# Designing an antibody against a bacterial lipoyl-binding domain-containing protein

Target: MKVVDLTIPDIGDADSIELIQWNFKEGETFAEGDEICDLVTDKATFSLEAPSAGVIQKILIPAKSKVEIGQKAAILEIQEDA

Starting antibody Fv: VH: EVKLVESGGGLVKPGGSLKLSCAASGFTVSRYFMSWVRQTPEKRLEWVATIVSSEGKTYSLDSVKGRFTFFRDNARNTLYLQMSSLRSEDTAMYFCSRMGRQLELDYWGQGTLVTVSS VL: DVLMTQTPLSLPVGLGDQASISCRSSQSLVRSNGINRLEWYLQKPGQSPKLLIYKASDRFSGVPDRFSGSGSGTDFTLKISRVEAEDLGVYYCFQSYQTPYTFGGGTKLEIK

The two are predicted to dock like this:
């Protein structure tokens, strides 16, 4: 297991980004590819996917918040490769 | 090859204690979610707990909280289940298993039998 | 808690017959990305359980293609297209959607 930051990616030509909801709670387990939270921009809606099986250690940004590229949204603990 | 070997089962009276071990080889236990699953005499399977962090954070059945403690020894690549305040309904074959990236129980040990009886 | 209900409890079949086992969950097991957190395990006599199917329909490594899983949401089916003697044992469905994770009650596959 390793601790990683879930960060807001560079999503191109968006004027603004909002984190609209969390699909998992702190301490809730997820599998690889699960959609951890949903983002919306003036251009599109998309989700941040889990990089592996893991758990949310801490949510740093509440739902319905404006966010910026590179901002840390959560702290995750995830399975490592061998 | 991935291999899991449980040990430490036995006969114990109600209210007693027992410590189970799960020795792993072929992978590093600290890199994976690891689970305990038990099988009752009626052949019902029951998930007991999953250890989800290197610091030992664990999700478990409510019925075992406060009675069962789950931890790992990374140096020995081994899981432990310390059981206390045992009840007759804890009688089961206890398996450890590894969870893969899709939370599937991909490898299981052979199990160790715990019998709680007067 | 997610209740998992398997039917039938016992399934006698002839060798070479098709077998079909049903699993129903008390709530949906599908994630927003369309993935179902539903697995099938086989426990052969005297052995530990072994993974057959995960994500409702994906066969685990080494599992013969006569095993197929289907379904989504709350209703899932495991099919064995041509039963062989090595397929005998108890089949369990399992949800890894949310803790506490739960198994179905089992379906015993036996030769009539």
């Amino acid at each position: 297991m390793k601790v990683v930051d879930l960060t807001i990616p560079d999503i191109g030509d968006a004027d603004s980004i909002e984190l609209i909801q969390w699909n998992f709670k702190e301490g809730e387990t997820f599998a690889e590819g699960d959609e951890i939270c949903d983002l919306v921009t003036d251009k599109a809606t998309f989700s941040l996917e889990a990089p592996s099986a893991g758990v949310i250690q801490k949510i740093l940004i509440p739902a319905k918040s404006k966010v910026e590229i590179g901002q840390k949204a959560a702290i995750l603990e995830i399975q490592e490769d061998a | 090859e991935v291999k899991l070997v449980e040990s430490g089962g036995g006969l114990v009276k109600p209210g007693g204690s027992l410590k189970l071990s799960c020795a792993a080889s072929g992978f590093t236990v600290s890199r994976y979610f690891m689970s305990w699953v038990r099988q009752t005499p009626e052949k019902r399977l029951e998930w007991v707990a999953t250890i989800v962090s290197s610091e030992g954070k664990t999700y478990s059945l409510d019925s075992v909280k406060g009675r069962f403690t789950f931890f790992r020894d990374n140096a020995r690549n081994t899981l432990y289940l310390q059981m206390s305040s045992l009840r007759s309904e804890d009688t089961a074959m206890y398996f450890c298993s590894r969870m893969g990236r899709q939370l599937e129980l991909d490898y299981w040990g052979q199990g160790t039998l715990v019998t709680v009886s007067s | 808690d997610v209740l998992m209900t398997q039917t039938p409890l016992s399934l006698p079949v002839g060798l070479g017959d098709q077998a079909s086992i049903s699993c129903r969950s008390s709530q949906s097991l599908v994630r927003s990305n369309g993935i179902n957190r539903l697995e099938w395990y086989l426990q052969k006599p005297g052995q530990s359980p072994k993974l057959l199917i995960y994500k409702a329909s994906d066969r685990f490594s080494g599992v013969p293609d006569r095993f197929s899983g289907s379904g989504s949401g709350t209703d899932f089916t495991l099919k064995i297209s041509r039963v062989e003697a090595e397929d005998l044992g108890v089949y369990y469905c399992f949800q890894s959607y949310q803790t506490p994770y739960t198994f179905g009650g089992g379906t015993k596959l036996e030769i009539k």

Numbering is sequential along each chain. H: and L: mark the antibody's heavy and light chains, and unprefixed residues belong to the target.

The site includes an acidic loop (Glu32, Asp34, Glu35), a patch of small residues (Thr29, Ala31, Ala53, Gly54), and the tail from Gln79 to Ala82, near Met1. Every structure and binding effect here is a computational prediction, not a measurement. Each design modifies the best design so far, and only improvements carry forward.

## The heavy chain at the target's tail

Problem: Is the H:R31H, H:S53A design predicted to bind worse than the starting antibody?

Solution: No, it is better, and both changes carry forward. H:His31 keeps arginine's backbone hydrogen bond and packing with Glu80 but drops its bond to the Asp81 backbone. H:Ala53, like serine, only grazes Glu77. These contacts do not explain the gain.

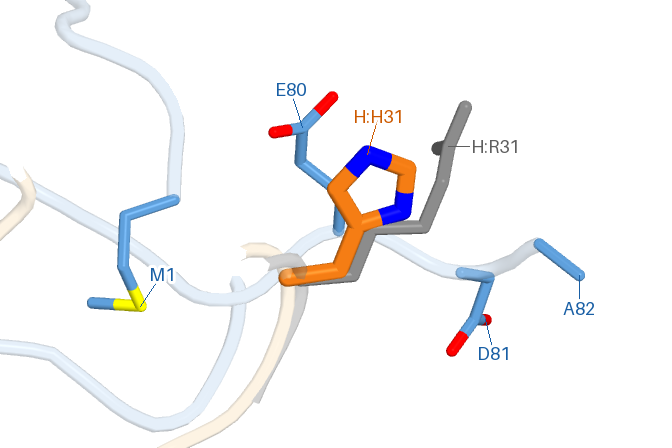
H:R31H near Glu80 and Asp81, with the old side chain gray, the new one orange and target residues blue. Dashes in these pictures mark polar contacts in a single prediction; the text follows the consensus of the predictions, so the two can differ.

Problem: Are H:Y32I and H:A53S bad news for predicted binding?

Solution: No, they are good news, and both are kept. H:Ile32 rests against Gln79 as tyrosine does, although H:Gly100 loses its backbone bond there. The restored H:Ser53 only brushes Met1 and Glu77, so the cause is unclear.

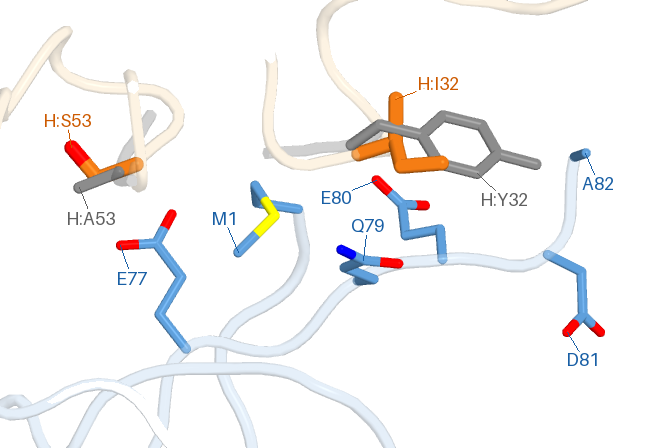
H:Y32I and H:A53S with Met1, Glu77 and Gln79.

Problem: Would H:H31N with H:Q102I be expected to bind better or worse?

Solution: Far worse. H:Asn31 matches histidine's contacts, which by now include the Asp81 bond. H:Ile102, however, lacks the amide that lets glutamine hydrogen-bond to the Glu32 backbone, a likely source of the loss.

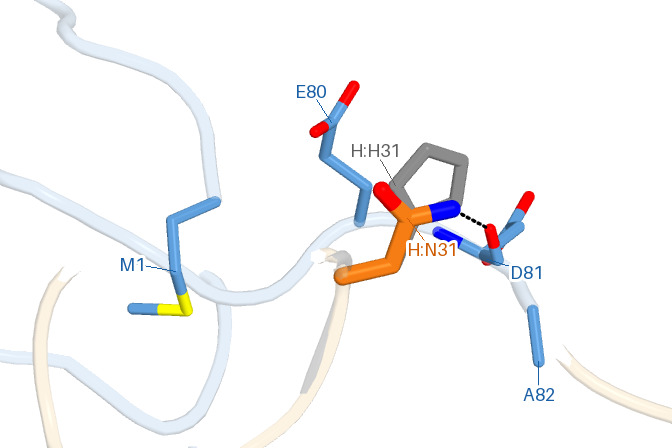
H:H31N beside Glu80 and Asp81.

## The small-residue patch and acidic loop

Problem: Is H:F33L with H:R98I modelled to bind worse than the best design so far?

Solution: Yes, much worse. H:Phe33 covers Met1, Thr29, Ala53 and Gly54, whereas leucine reaches only Met1 and Gln79. A broad ring probably suits these small residues better. H:Ile98 also gives up arginine's faint contact with Ala82 and may share the blame.

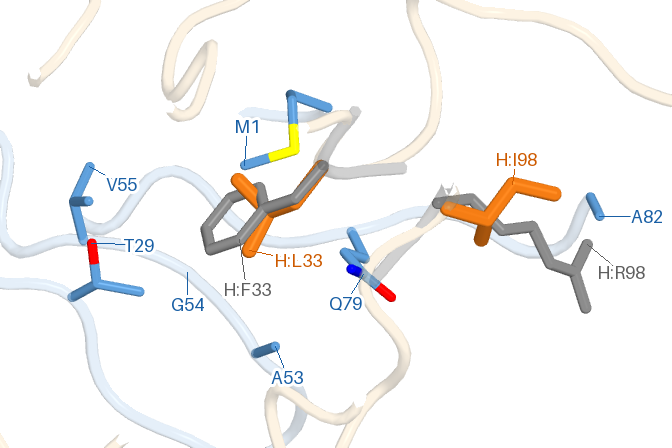
H:F33L and H:R98I with Met1, Thr29, Ala53, Gly54 and Ala82.

Problem: Do H:L103F and L:R31L spell trouble for computed binding?

Solution: Yes, serious trouble. H:Phe103 extends leucine's contact with Ala31 to Thr29, Phe30 and Ala53. But L:Leu31 loses arginine's salt bridge to Asp34 and its packing against Phe24, and the added bulk apparently cannot compensate.

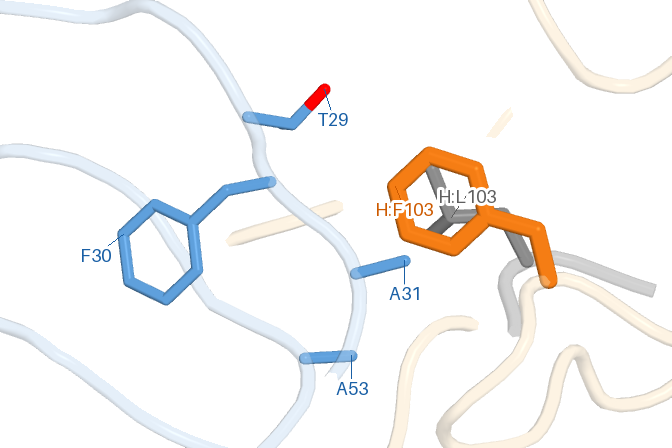
H:L103F with Thr29, Phe30, Ala31 and Ala53.

Problem: Would H:S53A with L:N33D strengthen or weaken predicted binding?

Solution: Weaken it greatly. H:Ala53 keeps serine's marginal contacts. L:Asp33 loses asparagine's hydrogen bond to the Gly33 backbone and brings a negative charge close to Asp34, so repulsion is a likely cause.

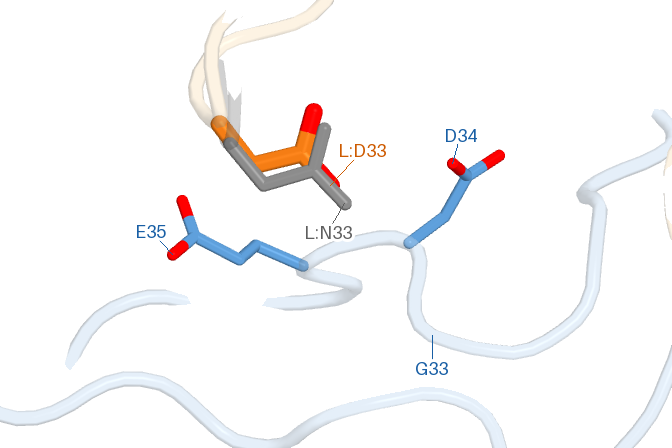
L:N33D beside Gly33, Asp34 and Glu35.

Problem: Is H:V52Y with L:S32T predicted to bind worse?

Solution: No, it is comparable, and neither change is kept. H:Tyr52 lies against Val55 as valine does, and L:Thr32 retains a hydroxyl and the hydrogen bond to Glu35.

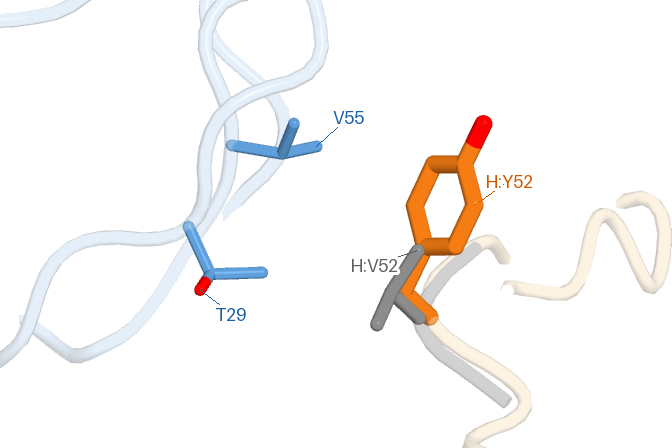
H:V52Y near Thr29 and Val55.

Problem: Are H:H31K and H:Q102G bad news for modelled binding?

Solution: Yes, they are. H:Lys31 holds Glu80 and trades the Asp81 bond for packing against Ala82. H:Gly102 has no side chain to bond with the Glu32 backbone, which again suggests that glutamine matters.

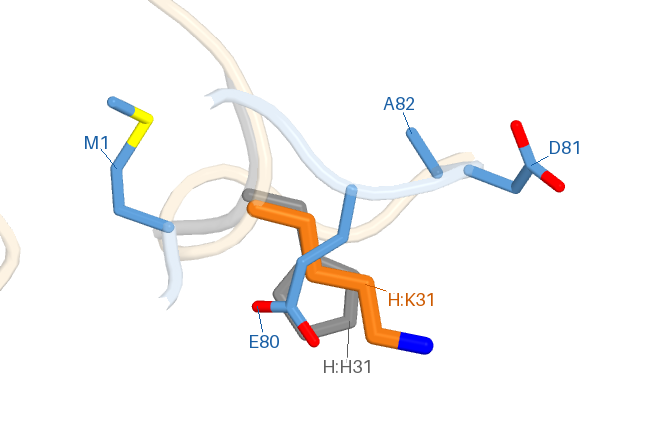
H:H31K with Glu80, Asp81 and Ala82.

Problem: Would H:L103W with L:R37F be expected to bind better or worse?

Solution: Far worse. H:Trp103 adds packing against Thr29 and Phe30 and bonds to the Phe30 backbone. L:Phe37 meets Ala31 but forfeits arginine's salt bridge to Asp34. Once more, a lost charge and a bulkier residue arrive together, so their effects cannot be separated.

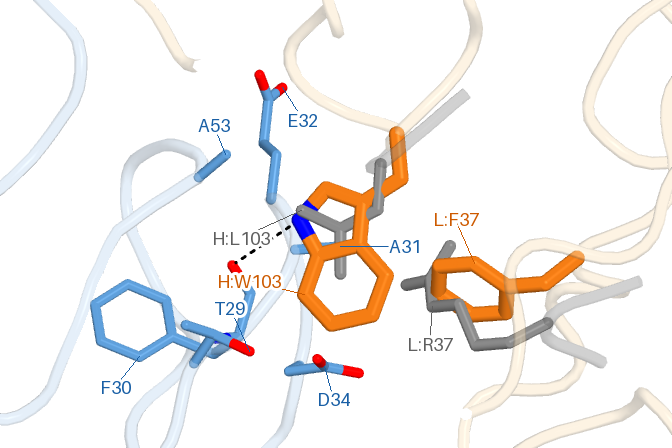
H:L103W and L:R37F with Thr29, Phe30, Ala31 and Asp34.

## The Gly27 edge and the target's termini

Problem: Is H:H31K with H:Y59H computed to bind worse than the best design so far?

Solution: No, it is better, and both changes carry forward. H:Lys31 again exchanges the Asp81 bond for contact with Ala82, which now also meets H:Ile32 and forms a backbone bond with H:Thr28. H:His59 keeps tyrosine's Gly27 backbone bond and Thr29 packing, though it no longer rests against Gly27. A fuller grip on the tail may explain the gain.

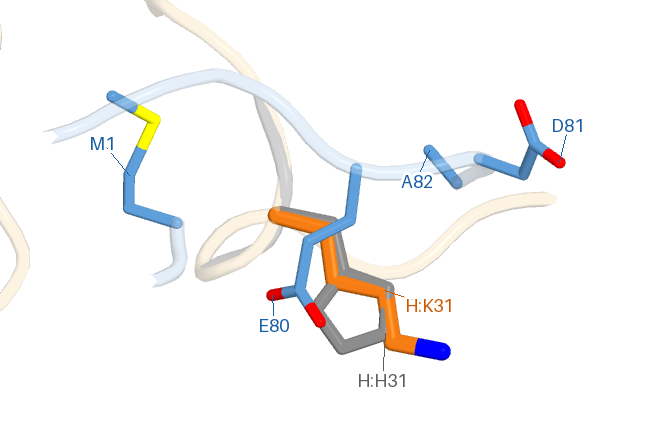
H:H31K near Met1, Glu80, Asp81 and Ala82.

Problem: Do H:H59Y and L:N33D harm predicted binding?

Solution: Yes, severely. H:Tyr59 regains its packing against Gly27, while L:Asp33 again loses the Gly33 bond and approaches Asp34. Two large setbacks with different partner changes point toward the aspartate.

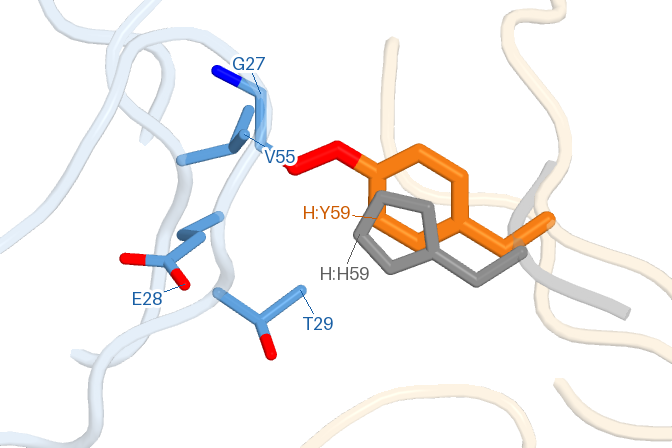
H:H59Y beside Gly27 and Thr29.

Problem: Would H:I32N with L:Y101L be modelled as binding better or worse?

Solution: Worse. Polar H:Asn32 loses isoleucine's packing against Gln79 and Ala82, and neighboring antibody residues release Ala82 too. L:Leu101 cannot make tyrosine's hydrogen bond to Thr29. Either loss could matter.

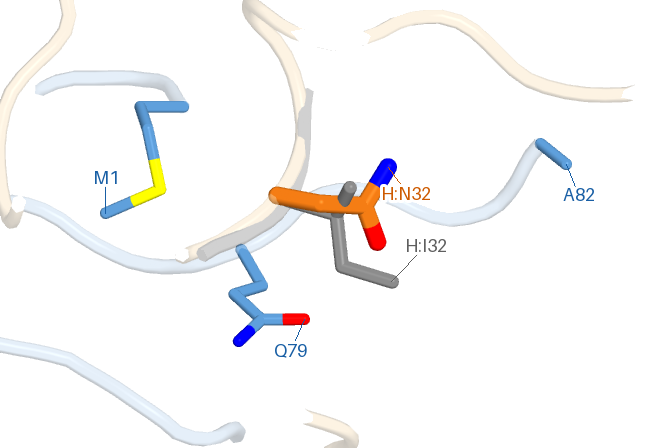
H:I32N with Met1, Gln79 and Ala82.

Problem: Is H:S53P with H:S54K predicted to bind worse?

Solution: Yes, far worse. H:Pro53 settles against Met1, but H:Lys54 loses serine's hydrogen bonds to Glu77 and the Met1 backbone. Opposite charge seems a poor substitute for a well-placed hydroxyl, although proline may also distort the loop.

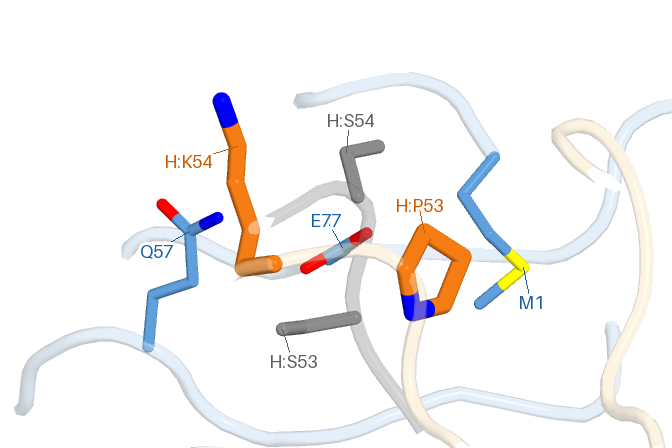
H:S54K and H:S53P near Met1, Gln57 and Glu77, with the old binder laid onto the new pose.

## From the small-residue patch to the tail

Problem: Are H:F33P and H:G100N bad news for computed binding?

Solution: Yes, very bad news. H:Pro33, like leucine earlier, loses the ring's contacts with Thr29, Ala53 and Gly54. H:Asn100 merely skims Ala53 and Gln79, as glycine does, so the missing ring is the likelier cause.

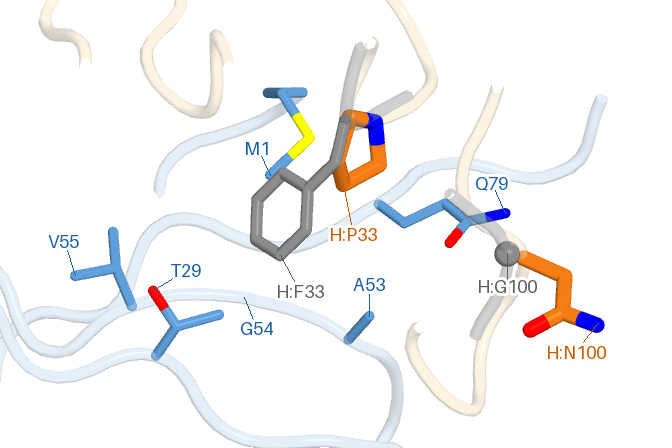
H:F33P and H:G100N with Thr29, Ala53, Gly54 and Gln79.

Problem: Would H:L103V with L:S32T raise or lower predicted affinity?

Solution: Lower it. H:Val103 still meets Ala31 and L:Thr32 still bonds to Glu35, so these contacts explain little. Elsewhere, H:Thr28 releases Ala82 and H:Phe33 leaves Gln79. The earlier neutral design containing L:Thr32 casts some suspicion on the shorter valine.

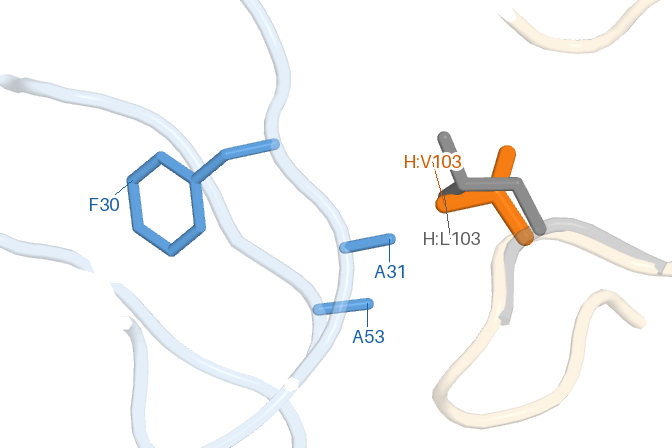
H:L103V near Phe30, Ala31 and Ala53.

Problem: Is H:K31R with H:I32Y expected to bind worse than the best design so far?

Solution: Yes, worse. Restoring these starting residues recovers the Asp81 bond, but neither packs against Ala82, and H:Phe27 and H:Thr28 lose it too. A looser hold on the tail is a plausible reason.

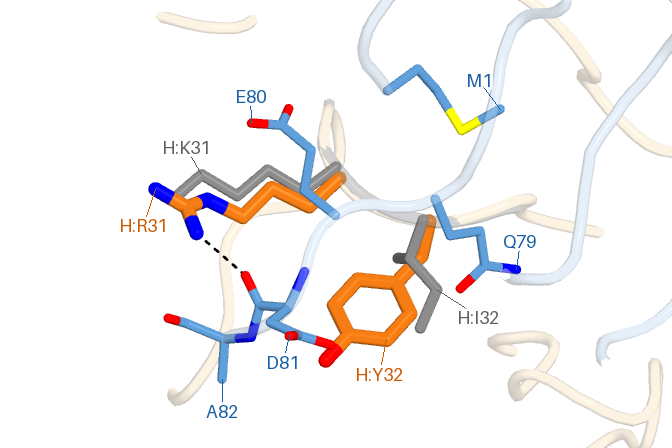
H:K31R and H:I32Y beside Gln79, Glu80, Asp81 and Ala82.

Problem: Are H:S30Y and H:K31R bad news for predicted binding?

Solution: They are neither good nor bad, and are not kept. H:Tyr30 preserves serine's backbone bond to Met1. H:Arg31 bonds to Asp81 and this time retains Ala82, suggesting that the previous setback owes more to losing H:Ile32.

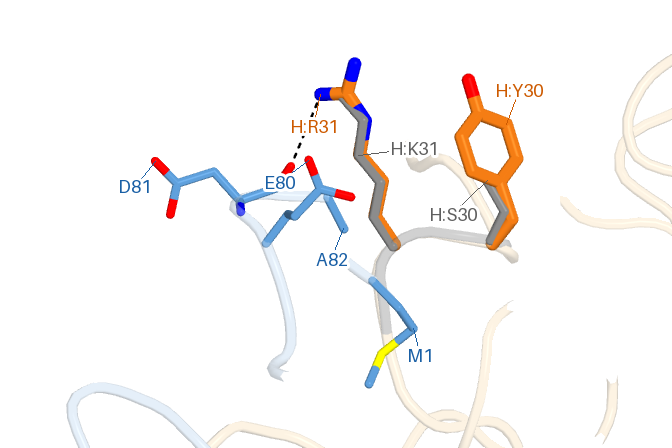
H:K31R and H:S30Y with Met1, Glu80, Asp81 and Ala82.

## The whole interface

The best design carries H:R31K, H:Y32I and H:Y59H, and is predicted to bind far better than the start, with a confidently modelled interface.

Its sequence: VH: EVKLVESGGGLVKPGGSLKLSCAASGFTVSKIFMSWVRQTPEKRLEWVATIVSSEGKTHSLDSVKGRFTFFRDNARNTLYLQMSSLRSEDTAMYFCSRMGRQLELDYWGQGTLVTVSS VL: DVLMTQTPLSLPVGLGDQASISCRSSQSLVRSNGINRLEWYLQKPGQSPKLLIYKASDRFSGVPDRFSGSGSGTDFTLKISRVEAEDLGVYYCFQSYQTPYTFGGGTKLEIK

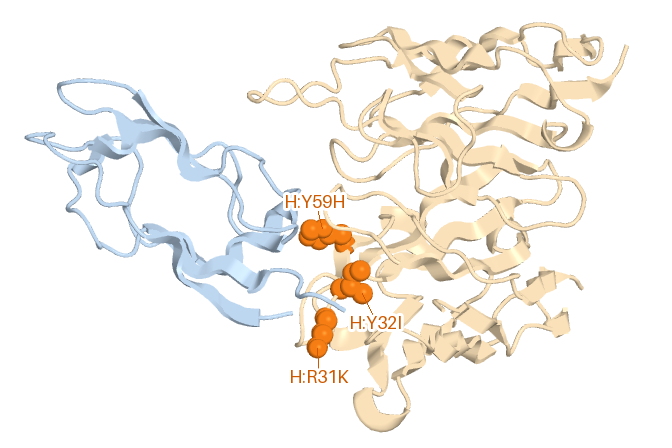
The final complex, with the target pale blue, the binder pale orange and side chains that differ from the start as orange spheres.

Because the changes come in pairs, individual preferences are inferences. At the acidic loop, the predictions favor positive L:Arg31 and L:Arg37 facing Asp34, a hydroxyl at L:32, and neutral amides at L:33 and H:102 to bond with the target's backbone. H:Arg101, never varied, forms salt bridges with Glu32 and Asp81.

Over the small residues, they favor aromatic H:Phe33 and medium-sized H:Leu103, with H:His59 bonding to Gly27 nearby. At the termini, they favor small, polar H:Ser54 for Met1 and Glu77, and hydrophobic H:Ile32 beside a long, basic residue at H:31 to hold the tail.

They disfavor negative charge near Asp34, removing the ring at H:33, and trading salt bridges or well-placed hydrogen bonds for extra hydrophobic contact.